An arginine near the start of one helix marked this site, with a glutamate a turn further along and a hydrophobic patch beyond. The target was a plasmid stabilization protein from Hyphomicrobiales, and the binder was an antibody Fv, numbered sequentially along each chain. All structures were computed, and so was every verdict on whether a change helped binding; nothing was measured.

Target sequence: MIVVLTNEAKADLERIGDFIAADNPRRAETFIAELLDRCLRLAEMPQAYPLIPRYEQSGIRRRPYENYLVFYRVTQTRVEILHILNGAQDYESILFPQS

Starting design: VH: EVQLVQSGAEVKKPGASVKVSCKASGYTFTSYAIYWVRQAPGQGLEWIGEINPQNGTTNFNEKFKSRATLTVDTSTSTAYLELSSLRSEDTAVYYCARSRLRNYWGQGTLVTVSS VL: DIQMTQSPSSLSASVGDRVTITCKASQNVEAAYAWFQQKPGKAPKGLIRSNLFLQSGVPSRFSGSGSGTDFTLTISSLQPEDFATYYCQQPKDDPDTFGQGTKVEIK

In the starting model, the arginine, target R26, formed salt bridges with VL D94 and VL D96. Target E29 paired with VL framework residue R49, and target E14 with VH R102. This design was the first reference. Below, binder residues carry VH or VL, and unprefixed residues belong to the target.

The first candidate was VL L52->S, in CDR-L2, where the leucine lay against L36, C39 and L40. What this variant did to predicted binding, relative to the reference, was reduce it. No reliable pose emerged. A small polar serine probably left the hydrophobic patch uncovered.

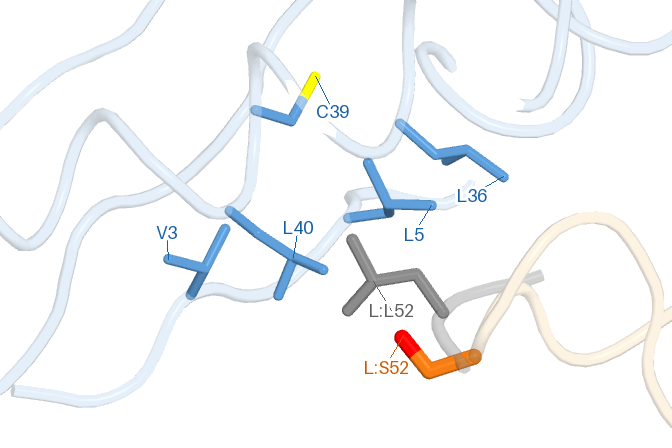
VL L52->S overlaid on the reference pose near L36, C39 and L40, with the old side chain gray, the new one orange and target residues blue. Throughout, dashed lines are the polar contacts of just the one model drawn; the discussion ignores those that don't recur across predictions.

Next came VH S31->I, VH R100->N and VH L101->Y. The serine, in CDR-H1, grazed D18; in CDR-H3, the arginine rested on E29 and the leucine on L13, E14 and I32. This binder was predicted to stick worse than the reference. Its placement was uncertain, and no single change could be blamed.

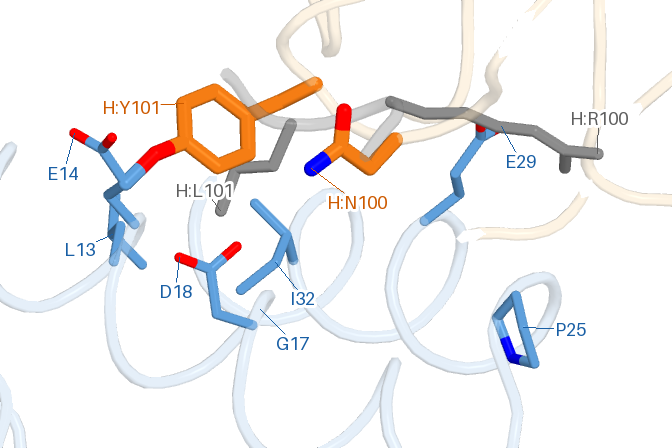
VH L101->Y and VH R100->N near L13, E14, E29 and I32.

VH R102->L, at the CDR-H3 salt bridge to E14, was paired with VL K92->N, at a CDR-L3 lysine that brushed R26 and T30. Checked in silico, the pair looked like a large downgrade. The model settled on no pose. Leucine cannot pair with a carboxylate, making the E14 bridge the likelier loss, though this was not isolated.

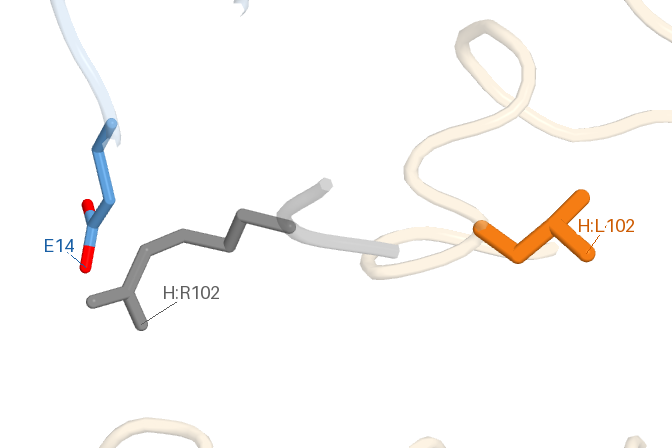
VH R102->L overlaid on the reference pose beside E14.

Another candidate combined VH R100->Y, at the arginine on E29, with VL N51->I and VL F53->E in CDR-L2, where the asparagine skimmed L40 and the phenylalanine leaned on K10. Per the model, these probably did not alter affinity, and the reference stayed. The tyrosine reached G17 and hydrogen-bonded to D18 and, through its backbone, E29. The isoleucine met L5 and L40, and VL E30 bridged to R38. However, the glutamate hardly reached K10, VL S50 left L36 and VL L52 left L40. Gains and losses may have cancelled.

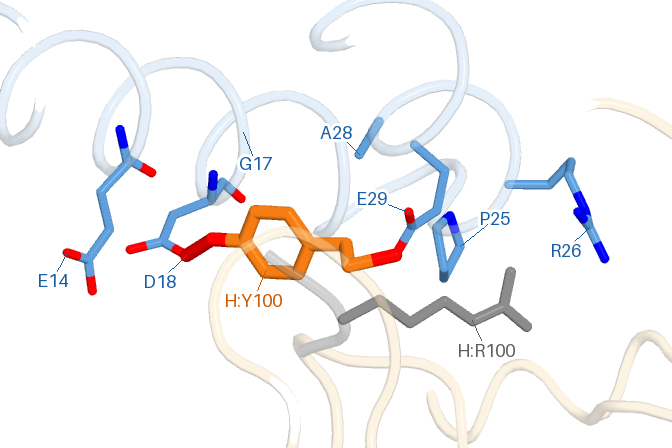
VH R100->Y near G17, D18 and E29.

VH S31->A, VL L52->N and VL P91->A followed. The serine bordered D18, the leucine covered L36, C39 and L40, and the CDR-L3 proline touched E29 while its backbone hydrogen-bonded to R26. Their effect on modelled binding was to reduce it sharply, leaving no trustworthy pose. As with serine, a polar residue at VL 52 plausibly suited the patch poorly, though the other changes may have contributed.

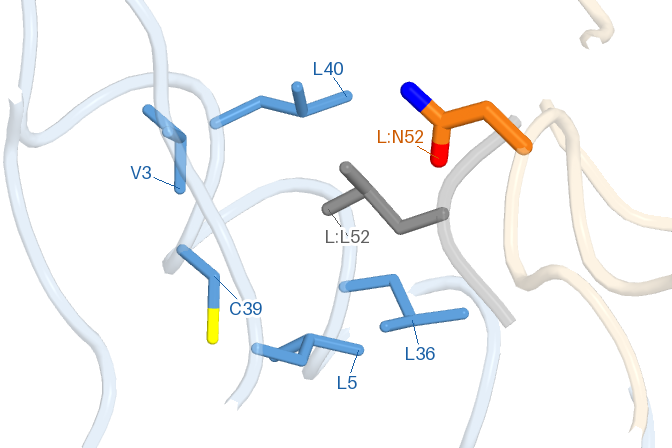
VL L52->N overlaid on the reference pose near L36, C39 and L40.

VH Y35->W altered a CDR-H1 residue without steady target contact, and VH R100->E altered the arginine on E29. The binder bearing both was expected to hold the target less well than the reference. The pose was unresolved. A glutamate near E29 might have been repelled, but the tryptophan's bulk could also have mattered.

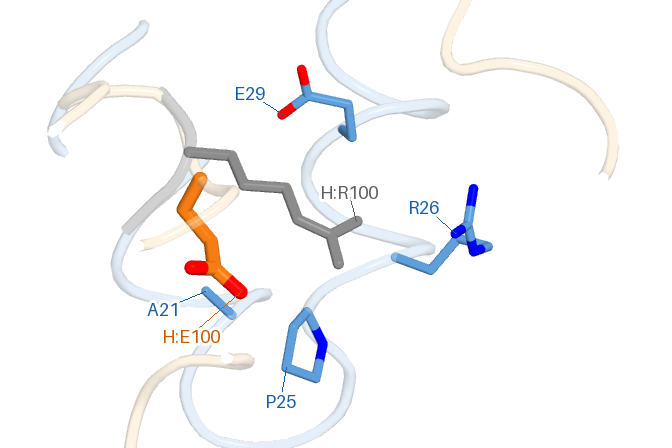
VH R100->E near P25, R26 and E29.

VL D94->G replaced a CDR-L3 aspartate that bridged to R26. In silico it looked like a wash, and it was not kept. Glycine made only glancing contact with R26, while VL L52 picked up L5. This bridge seemed dispensable, perhaps because VL D96 still supplied a countercharge.

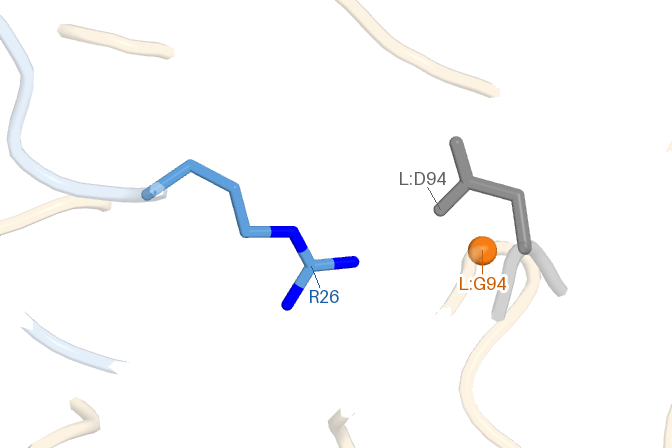
VL D94->G beside R26, with the old binder overlaid on the new pose.

The next candidate carried VH R100->P, VL A31->D and VL D94->F. The old residues respectively lay on E29, grazed A33 from CDR-L1, and bridged to R26. Per the model, the set probably lowered affinity greatly, and no dependable pose was found. Proline may have constrained CDR-H3, or the new aspartate may have sat badly beside a helix bearing E34 and D37.

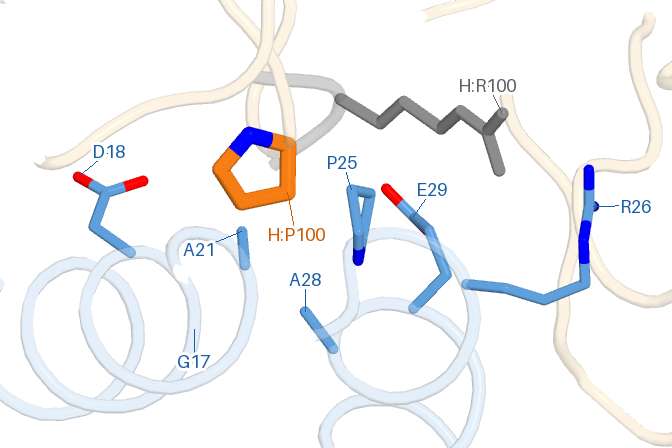
VH R100->P overlaid on the reference pose near D18, P25 and E29.

VH Y35->F, at the tyrosine lacking steady contact, came with VL D96->E, at another CDR-L3 bridge to R26. What they did to computed binding was essentially nothing, so the reference stood. The phenylalanine also made no steady contact, and VL L52 gained L5. The glutamate kept the bridge but approached the like-charged E29, so extra length apparently offered no advantage.

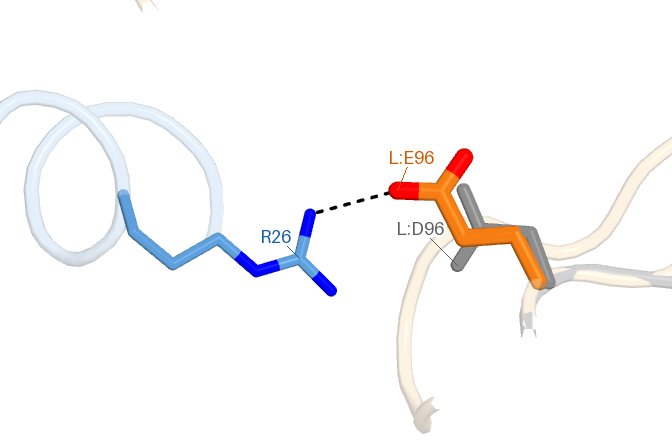
VL D96->E beside R26, with the old binder overlaid on the new pose.

VH N52->Y, at a CDR-H2 asparagine skirting A22 and D23, was combined with VH R100->P, at the E29 contact, and VL D94->R, at the R26 bridge. This binder was predicted to stick worse than the reference. Tyrosine and proline both met P25, and proline retained E29. The new arginine sat close to R26, turning an attraction into a likely repulsion, although its share of the loss was unknown.

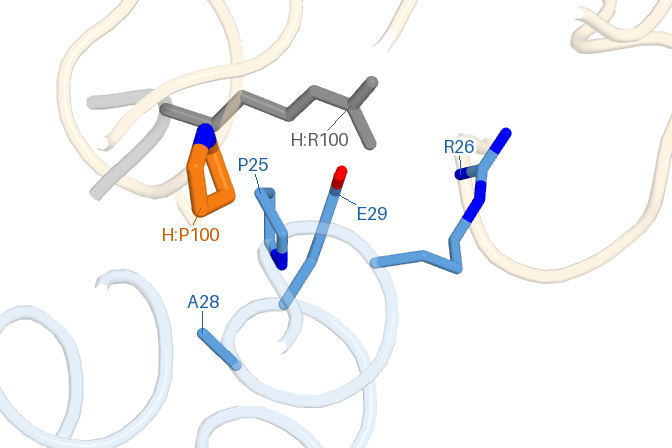
VH R100->P near P25, R26, A28 and E29.

Then came VH Y32->K, VH L101->Y and VL N51->D. The CDR-H1 tyrosine and the asparagine lightly touched D18 and L40 respectively, and the leucine nestled against L13, E14 and I32. Checked in silico, this looked like a downgrade, with no clear pose. Tyrosine at VH 101 had again accompanied a loss, possibly through crowding between the helices, but was never tested alone.

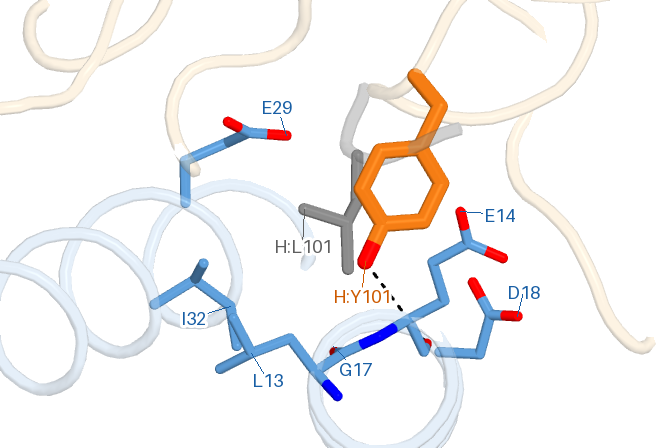
VH L101->Y near L13, E14 and I32.

VH S31->N, at the serine near D18, was paired with VL D94->F, at the aspartate bridging R26. Per the model, the pair probably boosted affinity, and it became the reference. The asparagine just reached A21 and A22, the phenylalanine brushed R26, and VL L52 gained L5. These light contacts did not explain the gain, particularly as the L5 contact had also appeared in neutral candidates.

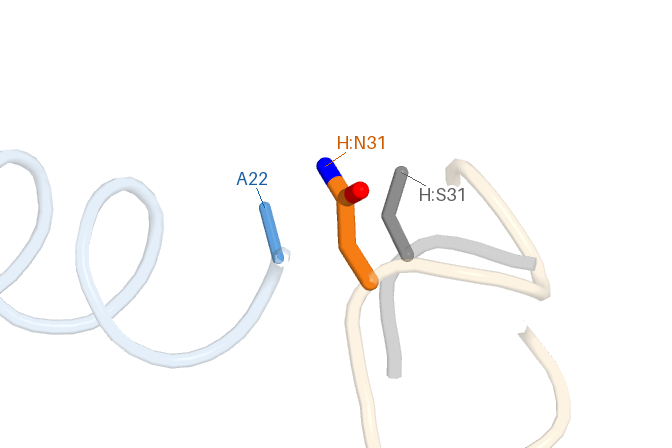
VH S31->N near A22, with the old binder overlaid on the new pose.

On that background came VL A31->D, VL L52->Y and VL F53->Y. The alanine now lay against D37, the leucine against V3, L5, L36 and L40, and the phenylalanine against K10. Their effect on predicted binding was to reduce it severely, and the complex could not be placed with confidence. An aspartate facing D37 and added hydroxyls around the hydrophobic patch were both plausible causes.

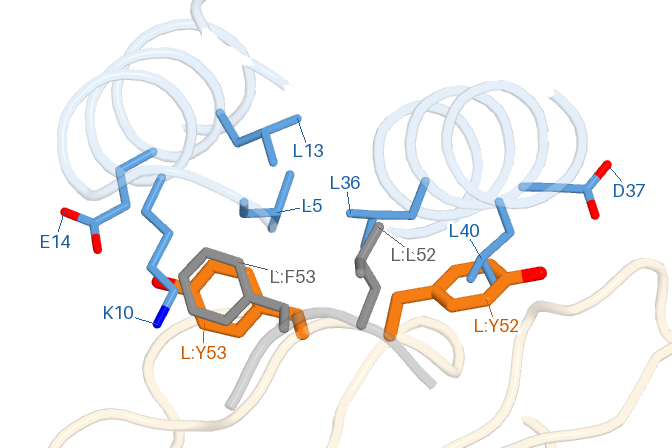
VL L52->Y and VL F53->Y overlaid on the reference pose near L5, K10, L36 and L40.

VH N52->Y, VH R102->L and VL A31->D replaced residues contacting P25, E14 and D37 respectively. The binder bearing them was modelled as sticking worse than the reference. The pose shifted: the tyrosine moved to A21 and A22, and neither leucine nor aspartate held a steady contact. CDR-H1 gained contacts with A11, E14 and R15, but VH E50 lost a bridge to R26, VH L101 left I32 and VL S50 left L36. Losing the E14 anchor may have let the Fv slide.

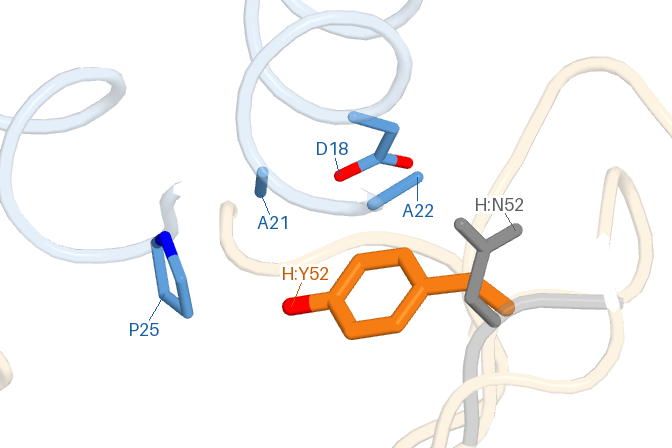
VH N52->Y near A21, A22 and P25, with the old binder overlaid on the new pose.

VH N52->Y was also run alone, replacing the asparagine against P25. In silico it looked like a downgrade. The tyrosine still lay on P25, so the contacts gave no explanation, but this change could have contributed to the earlier losses that included it.

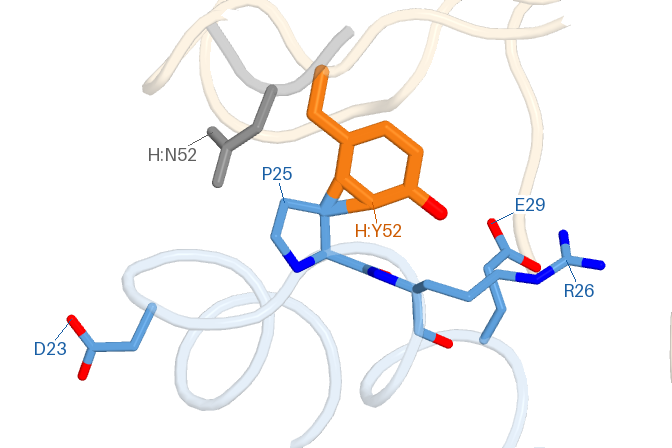
VH N52->Y near D23, P25 and R26.

Another candidate combined VH R100->W, VL L52->F and VL K92->R. The arginine touched A28 and E29, with a backbone hydrogen bond to the latter; the leucine covered V3, L5, L36 and L40; the lysine grazed T30. Per the model, these probably raised affinity, and all were carried into a new reference. Tryptophan kept the backbone bond, spread over G17, A21, E29 and I32, and hydrogen-bonded to D18. Phenylalanine held L5, L36 and L40, while the new arginine stayed peripheral. VH L101 gave up L13 and I32, and VL A31 left D37. The indole plausibly filled the space between the helices, though no change could be credited separately.

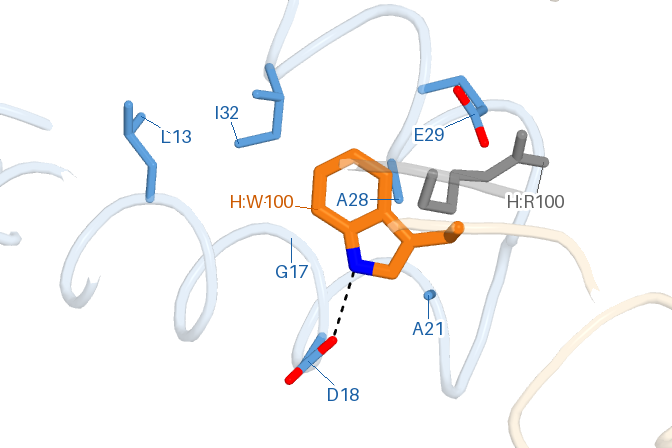
VH R100->W near G17, D18, A21, E29 and I32.

VL P91->Y replaced the proline that touched E29 and bonded through its backbone to R26. Its effect on predicted binding was to improve it, and it was kept. Tyrosine preserved both interactions. VH S99 gained a hydrogen bond to E29, VL A31 regained D37 and VL F52 reached V3, while VL E30 left E34 and VL S67 lost a hydrogen bond to D37. The benefit may have come from a subtle reseating of the loops.

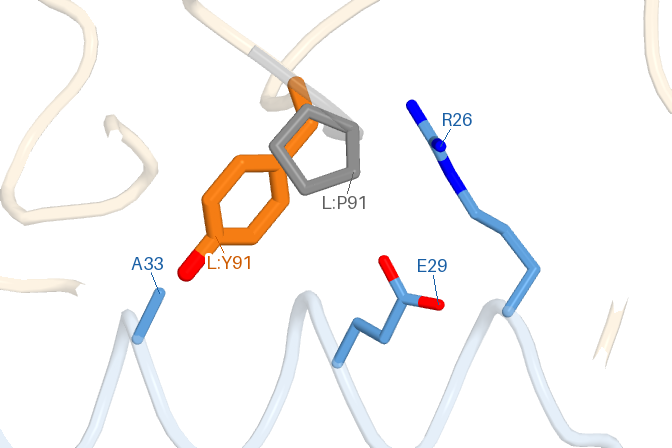
VL P91->Y near R26, E29 and A33.

That candidate was the best overall, predicted to bind far better than the start, with a confidently modelled interface. It carried VH S31->N and R100->W, and VL L52->F, P91->Y, K92->R and D94->F.

Final design: VH: EVQLVQSGAEVKKPGASVKVSCKASGYTFTNYAIYWVRQAPGQGLEWIGEINPQNGTTNFNEKFKSRATLTVDTSTSTAYLELSSLRSEDTAVYYCARSWLRNYWGQGTLVTVSS VL: DIQMTQSPSSLSASVGDRVTITCKASQNVEAAYAWFQQKPGKAPKGLIRSNFFLQSGVPSRFSGSGSGTDFTLTISSLQPEDFATYYCQQYRDFPDTFGQGTKVEIK

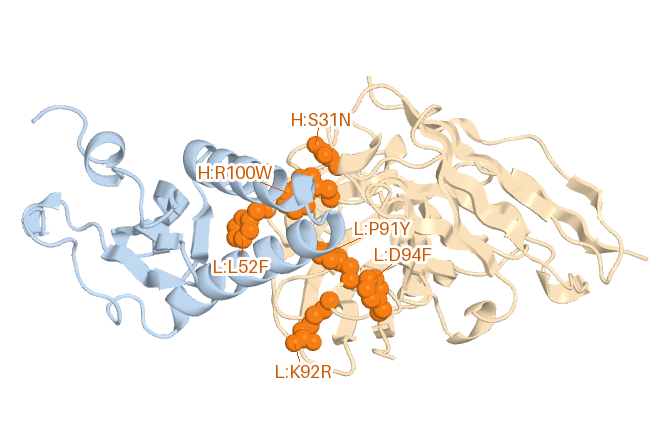
The whole final complex, with the target pale blue, the binder pale orange and side chains that differ from the start as orange spheres.

The predictions favored a binder that met the target's charges and covered its hydrophobic surfaces. In the final model, acidic VH E50 and VL D96 held R26, VL R49 and VH S99 held E29, VH R102 held E14, and VL E30 paired with R38. VL 94 needed no acid and accepted phenylalanine. The favored design had tryptophan at VH 100 between the helices, tyrosine at VL 91 against E29, and a small alanine at VL 31. The V3, L5, L36 and L40 patch suited leucine or phenylalanine at VL 52, with VL F53 alongside on K10, L13 and L36.

The clearest changes to avoid, each predicted to weaken binding alone, were serine at VL 52 and tyrosine at VH 52. Others were suspect only from combinations: asparagine or tyrosine at VL 52, aspartate at VL 31, arginine at VL 94, asparagine, glutamate or proline at VH 100, tyrosine at VH 101, and loss of the arginine at VH 102.